Target, SnoaL-like domain-containing protein: MSKTSPEQNKALVLAAFDTLFNKRDYAAAERFWSDKYIQHSAHIEPGRDGLFNLIRSIPDSLRYEHGPILAEGDYVIVHGRFSGHGRPAAWIAADIVRIENGKLAEHWDVLQDEANQAESKSGLPMFGDRFPA

Starting minibinder: DRLSEEEKALLVKVGAFFDNPELREASDAAFDSGERSALRPVIEAYERALREDPELSEEERRELAENLEEVRRLAQ

Backbone model:
Amino acid sequence: MSKTSPEQNKALVLAAFDTLFNKRDYAAAERFWSDKYIQHSAHIEPGRDGLFNLIRSIPDSLRYEHGPILAEGDYVIVHGRFSGHGRPAAWIAADIVRIENGKLAEHWDVLQDEANQAESKSGLPMFGDRFPA
Amino acid sequence: DRLSEEEKALLVKVGAFFDNPELREASDAAFDSGERSALRPVIEAYERALREDPELSEEERRELAENLEEVRRLAQ
Repeated sequence: MSKTSPEQNKALVLAAFDTLFNKRDYAAAERFWSDKYIQHSAHIEPGRDGLFNLIRSIPDSLRYEHGPILAEGDYVIVHGRFSGHGRPAAWIAADIVRIENGKLAEHWDVLQDEANQAESKSGLPMFGDRFPA
Repeated sequence: DRLSEEEKALLVKVGAFFDNPELREASDAAFDSGERSALRPVIEAYERALREDPELSEEERRELAENLEEVRRLAQ
């Protein structure tokens, strides 16, 4: 049984993402991700190992910030920003996660390079309240 | 004494892993209250499950024991 509520699922995803991406505490992070974790992202190798190995390959300056987070049923969608990853533009992300048995079981994403003010047709930042410098 | 968002997420993880009504009820109550004192019933439910549930697989038993250690650390 043991279905977690949408609020609980949001807490799991935010804690898991902070543990892996910001703290880089792989032992602690491993306990948030299912050992049968399914990765759909085109830039990540299969499984939990594929994700963790990717993060190990990124500079220690990597930072993740979350914006709006929504959940319904077993799914969480979180808007976020990855920076410090060695590229000129940060990545603006929408990450979709399926929760199963209190763990992150399956993941999809879309990523887009963050637009600066000159690049923006809307005149509004893609993430947060400010354009990147 | 209040639980942090990270500590609350750990409760969700540990409470949802196994289909045990007492554990789930205690874990949900601790999550909802946010009070560190609410961890005592969670610990007791884990201890009872490990002692008394004959149908736990070796993997389930190991995971429950690891989860119990995590919750005990939070309760300190």

All structures and binding effects described here were computed rather than measured, and however plausible, they remain predictions.

## Candidate 1

F31M replaced a binder ring resting against target E7, Q8 and A11, and E66G removed a salt bridge to target R31. The candidate ranked worse than the starting design. No reliable pose emerged, but methionine may have fitted less well than the flat ring, and glycine can destabilize helices.

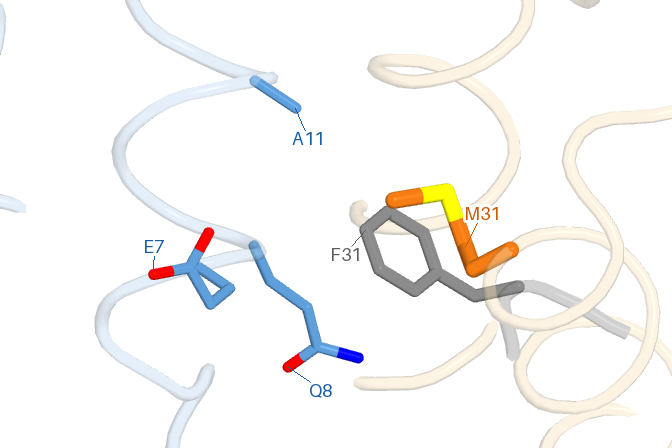
Binder F31M beside target E7, Q8 and A11, with the old side chain gray, the new one orange and target residues blue. In every panel, a dashed line is a polar contact in that particular model; the discussion ignores those that don't recur across predictions.

## Candidate 2

F18I changed a binder loop residue with no persistent target contact, while F31R replaced the ring lying on target E7, Q8 and A11. The calculation disfavored the pair and could not place the binder reliably. Charged arginine plausibly suited this packing site poorly.

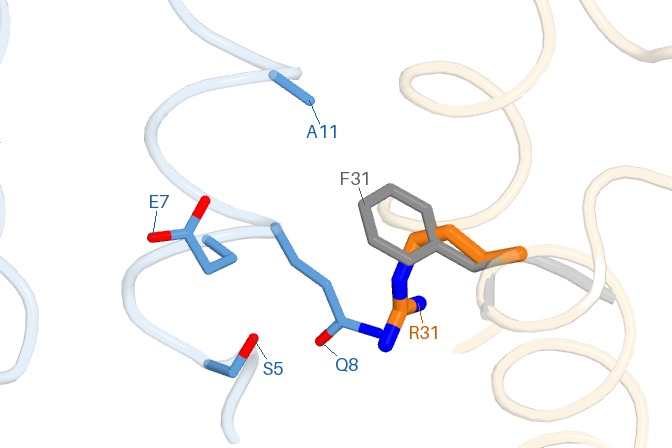
Binder F31R, overlaid on the earlier design's pose, near target S5, E7, Q8 and A11.

## Candidate 3

A16L enlarged a binder residue that grazed target T4, N101 and G102, and D28E lengthened one hydrogen-bonded to target Q8. This candidate came out behind. Its pose was uncertain, leaving crowding by leucine or a misaligned hydrogen bond as conjectures.

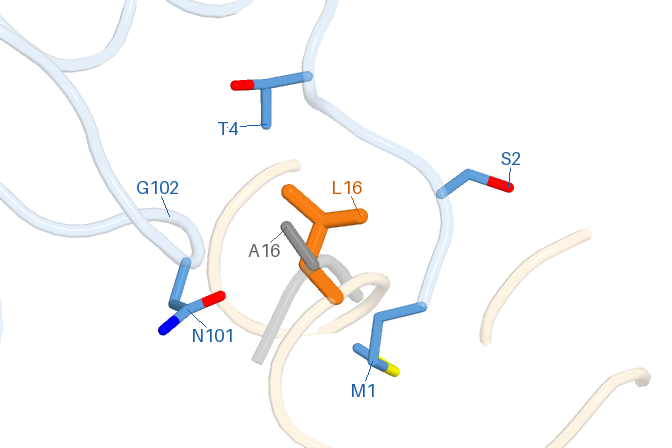
Binder A16L with target M1, S2, T4, N101 and G102.

## Candidate 4

E6D shortened the binder's salt-bridge partner for target K23, and E59A changed a helix 4 residue without steady target contact. The ranking was essentially unchanged, and the incumbent stayed. Aspartate kept the bridge despite approaching the like-charged target D18, suggesting that either acid could serve.

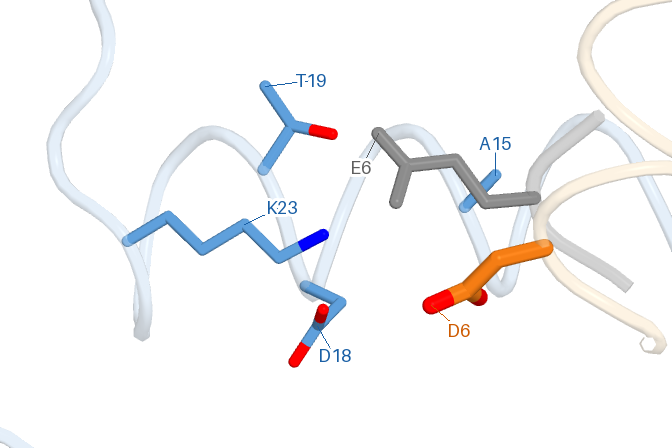
Binder E6D with target A15, D18, T19 and K23.

## Candidate 5

On binder helix 1, K13L replaced a lysine lying against target F32 and the like-charged R31. A16S altered the alanine skimming target T4, N101 and G102. The pair ranked far better and became the incumbent.

Leucine retained the packing and also reached target L12, while serine made only glancing contacts, now including target M1. Exchanging charge repulsion for nonpolar packing was the likely benefit, although the substitutions were not tested separately.

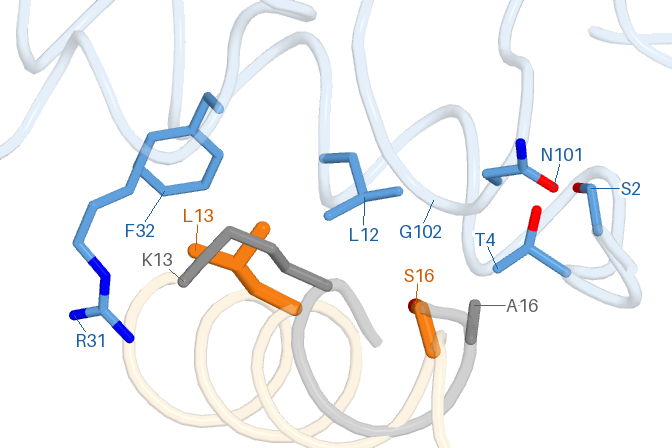
Binder K13L and A16S with target S2, T4, L12, R31, F32, N101 and G102.

## Candidate 6

A9S added a hydroxyl where binder helix 1 met target A11, and D19E extended a loop residue then lacking steady contact. The calculation strongly disfavored them. Serine still touched target A11 and hydrogen-bonded to its backbone, and glutamate reached target M1. These added contacts did not explain the loss.

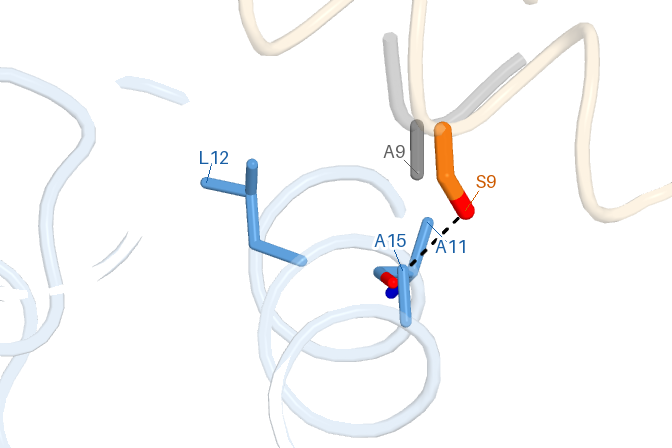
Binder A9S with target A11, L12 and A15.

## Candidate 7

F31Y added a hydroxyl to the binder ring contacting target E7, Q8 and A11, while E70L replaced an acid paired with target R31. The candidate fell far behind. Tyrosine packed only against target Q8, and leucine scarcely reached target R31. Those losses apparently outweighed new contact between binder L10 and target F32, and a hydrogen bond from binder N67 to target R31.

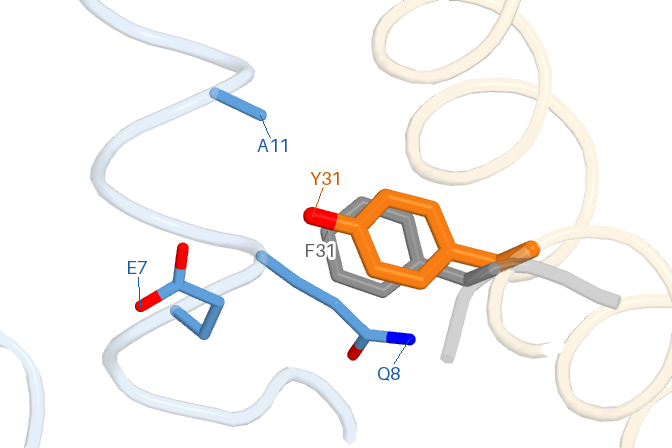
Binder F31Y with target E7, Q8 and A11.

## Candidate 8

F17I removed a binder ring lying against target N101 and K103, and F31L removed the one against target E7, Q8 and A11. The result ranked far worse, without a dependable pose. Branched side chains may have failed to reproduce aromatic packing at either site.

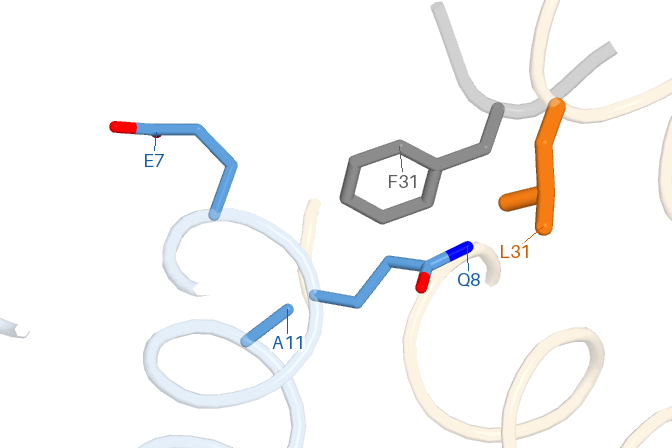
Binder F31L with target E7, Q8 and A11.

## Candidate 9

V12Y enlarged the binder valine seated on target Q8 and L12, and F31M again replaced the ring on target E7, Q8 and A11. The prediction put this pair far behind. No trustworthy pose resulted; tyrosine may have been too bulky, compounding the loss of phenylalanine.

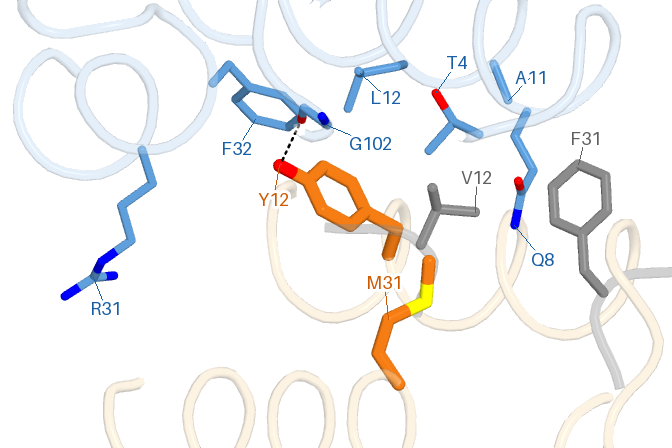
Binder V12Y and F31M with target T4, Q8, A11, L12, R31, F32 and G102.

## Candidate 10

A9R replaced the small binder residue facing target A11, and E70H replaced a salt-bridge partner of target R31. Together they were heavily disfavored. The binder's placement was uncertain, though crowding by arginine and loss of the acid were both plausible causes.

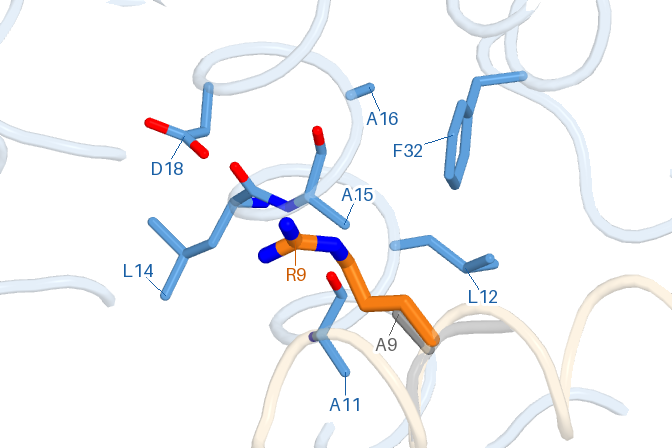
Binder A9R, overlaid on the earlier design's pose, near target A11, L12, L14, A15, A16, D18 and F32.

## Candidate 11

L13I reshaped the binder side chain contacting target L12, R31 and F32. R24H replaced an arginine then only brushing target K3, T4 and Q8. The candidate ranked much worse. Isoleucine kept the same partners and histidine rested against target S2, so the contacts offered no clear explanation.

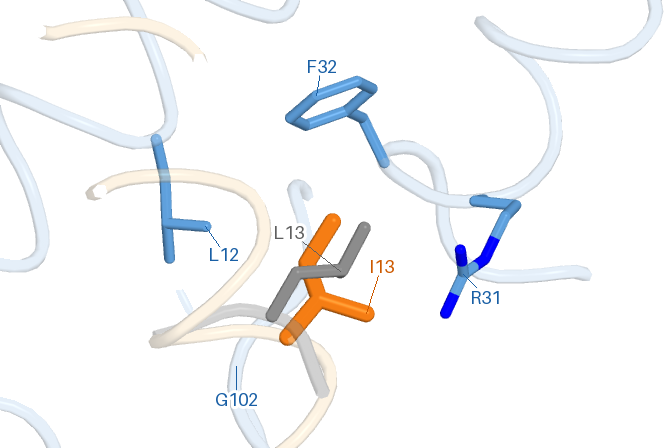
Binder L13I with target L12, R31, F32 and G102.

## Candidate 12

V12I slightly enlarged the binder residue on target Q8 and L12, and V14A trimmed one grazing target R31. The pair ranked about level with the incumbent and was not retained. Isoleucine preserved the packing, while alanine made no steady contact, suggesting that position 14 contributed little directly.

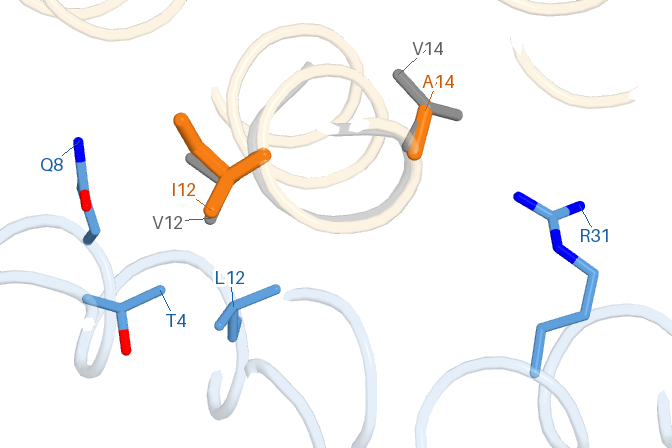
Binder V12I and V14A with target T4, Q8, L12 and R31.

## Candidate 13

L13K restored lysine where binder leucine met target L12, R31 and F32, and A38Y changed a helix 3 residue without steady target contact. This combination came out far behind.

Lysine packed only against target F32 and brought its charge near target R31, even as binder E66 and N67 gained a salt bridge and a hydrogen bond, respectively, to that arginine. Since tyrosine formed no lasting contact and binder S16 remained, the result pointed toward leucine as the source of the earlier gain.

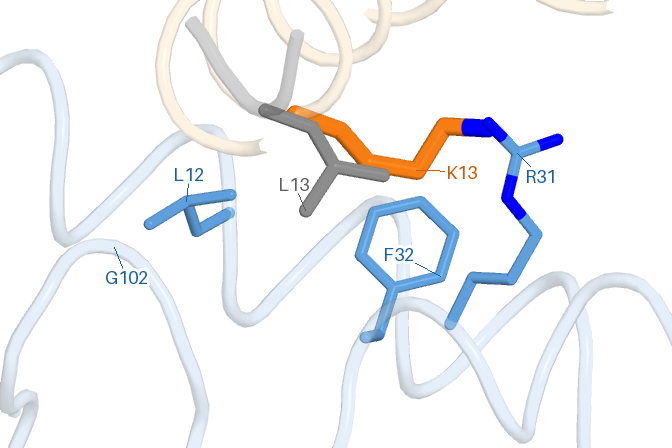
Binder L13K with target L12, R31, F32 and G102.

## Candidate 14

V14I enlarged the binder residue skimming target R31, and F17D put an acid in place of the ring against target N101 and K103. The calculation favored the pair, and both entered the incumbent. Isoleucine remained peripheral, whereas aspartate formed a salt bridge with target R31. That charge pairing probably helped, although its effect was not isolated.

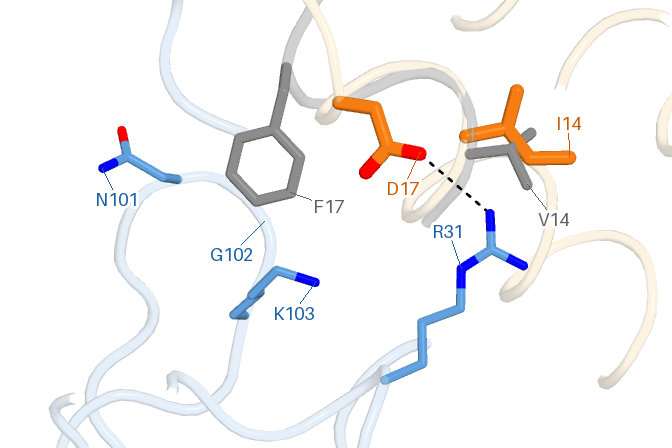
Binder F17D and V14I with target R31, N101, G102 and K103.

## Candidate 15

R24P replaced a binder arginine that now lay against target S2 and hydrogen-bonded to the backbone of target S2 and K3. F31Y modified the ring on target E7, Q8 and A11. The candidate ranked far worse.

Proline made no steady contact, and binder D19 lost its contact with target M1. Tyrosine packed on target Q8 and A11 and hydrogen-bonded to the target E7 backbone, while binder D17 gained a salt bridge to target K103. Losing the arginine's bonds, perhaps with proline distorting helix 2, may have outweighed these gains.

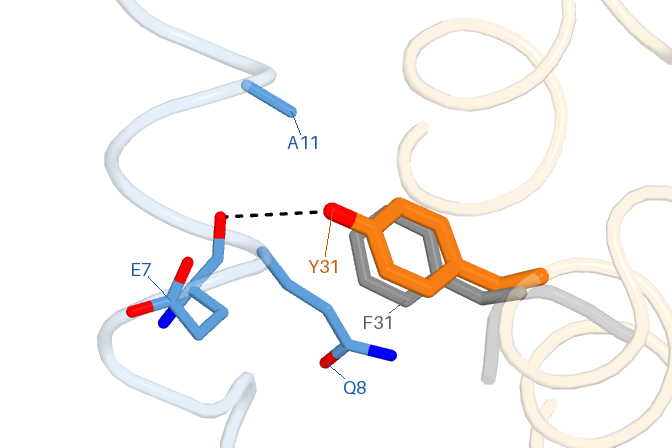
Binder F31Y beside target E7, Q8 and A11.

## Candidate 16

G15R added a side chain at a binder position without steady contact, and R24Q replaced the arginine holding the backbone of target S2 and K3. The prediction showed no clear preference, so the incumbent remained. Binder R15 hydrogen-bonded to target S2, including its backbone, and lay against target T4; glutamine also hydrogen-bonded to that serine. The new arginine may have compensated for the old.

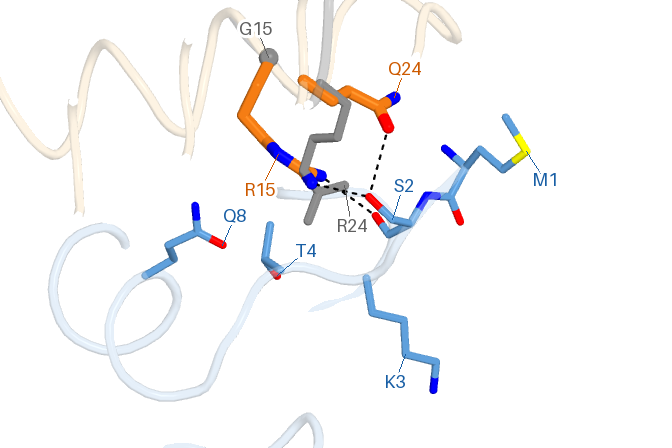
Binder R24Q and G15R with target M1, S2, K3, T4 and Q8.

## Candidate 17

V12L lengthened the binder residue on target Q8 and L12, and R24Q again replaced the arginine bonded to target S2 and K3. This pairing came out behind. Leucine kept its partners, but glutamine touched target S2 without hydrogen bonding, and binder D17 lost its bridge to target R31. The missing polar interactions were a likely cause.

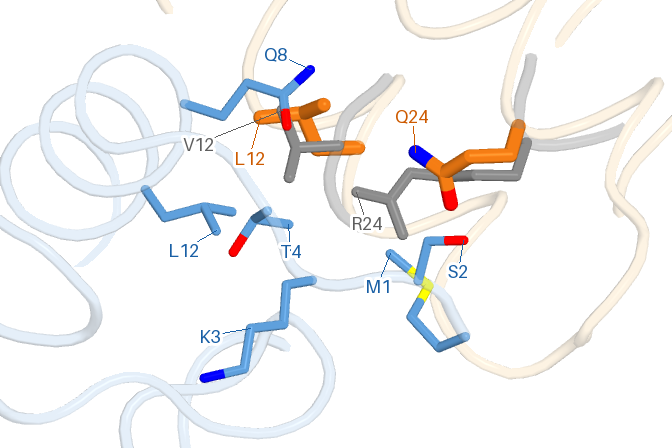
Binder R24Q and V12L with target M1, S2, K3, T4, Q8 and L12.

## Candidate 18

E6K reversed the binder charge paired with target K23, and F31H placed a smaller, polar ring at the contact with target E7, Q8 and A11. The candidate was strongly disfavored. Lysine sat near the like-charged target K23, and histidine packed only against target Q8, so repulsion and reduced packing probably both contributed.

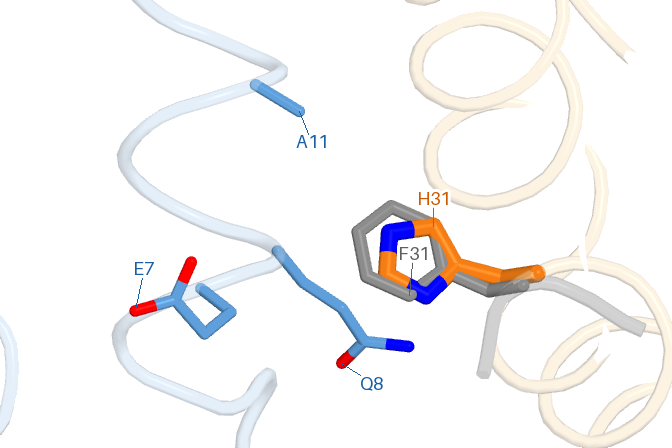
Binder F31H with target E7, Q8 and A11.

## Final design and target preferences

Candidate 14, carrying K13L, V14I, A16S and F17D, was the best overall. It ranked far better than the start, with a confidently predicted interface.

Final sequence: DRLSEEEKALLVLIGSDFDNPELREASDAAFDSGERSALRPVIEAYERALREDPELSEEERRELAENLEEVRRLAQ

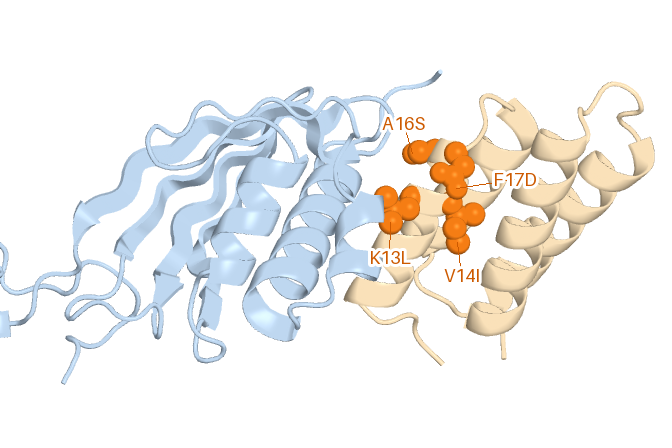
The final complex, with the target pale blue, the binder pale orange and side chains differing from the start as orange spheres.

The predictions favored a nonpolar center on the binder: alanine at position 9 against target A11, valine or isoleucine at 12 against target Q8 and L12, leucine at 13 against target L12, R31 and F32, and phenylalanine at 31 against target E7, Q8 and A11. Around it, they favored acids at binder position 6 for target K23 and at 17 and 70 for target R31. Binder D28 hydrogen-bonded to target Q8, while binder R24 and D19 engaged the target's N-terminal loop.

Because substitutions came in pairs, individual preferences remained inferences. The calculations argued against lysine at binder positions 6 and 13, beside positive target residues, and against larger or polar residues at 9, tyrosine at 12, proline at 24 and loss of the acid at 70. Most consistently, they favored keeping binder F31, since every candidate that replaced it ranked worse.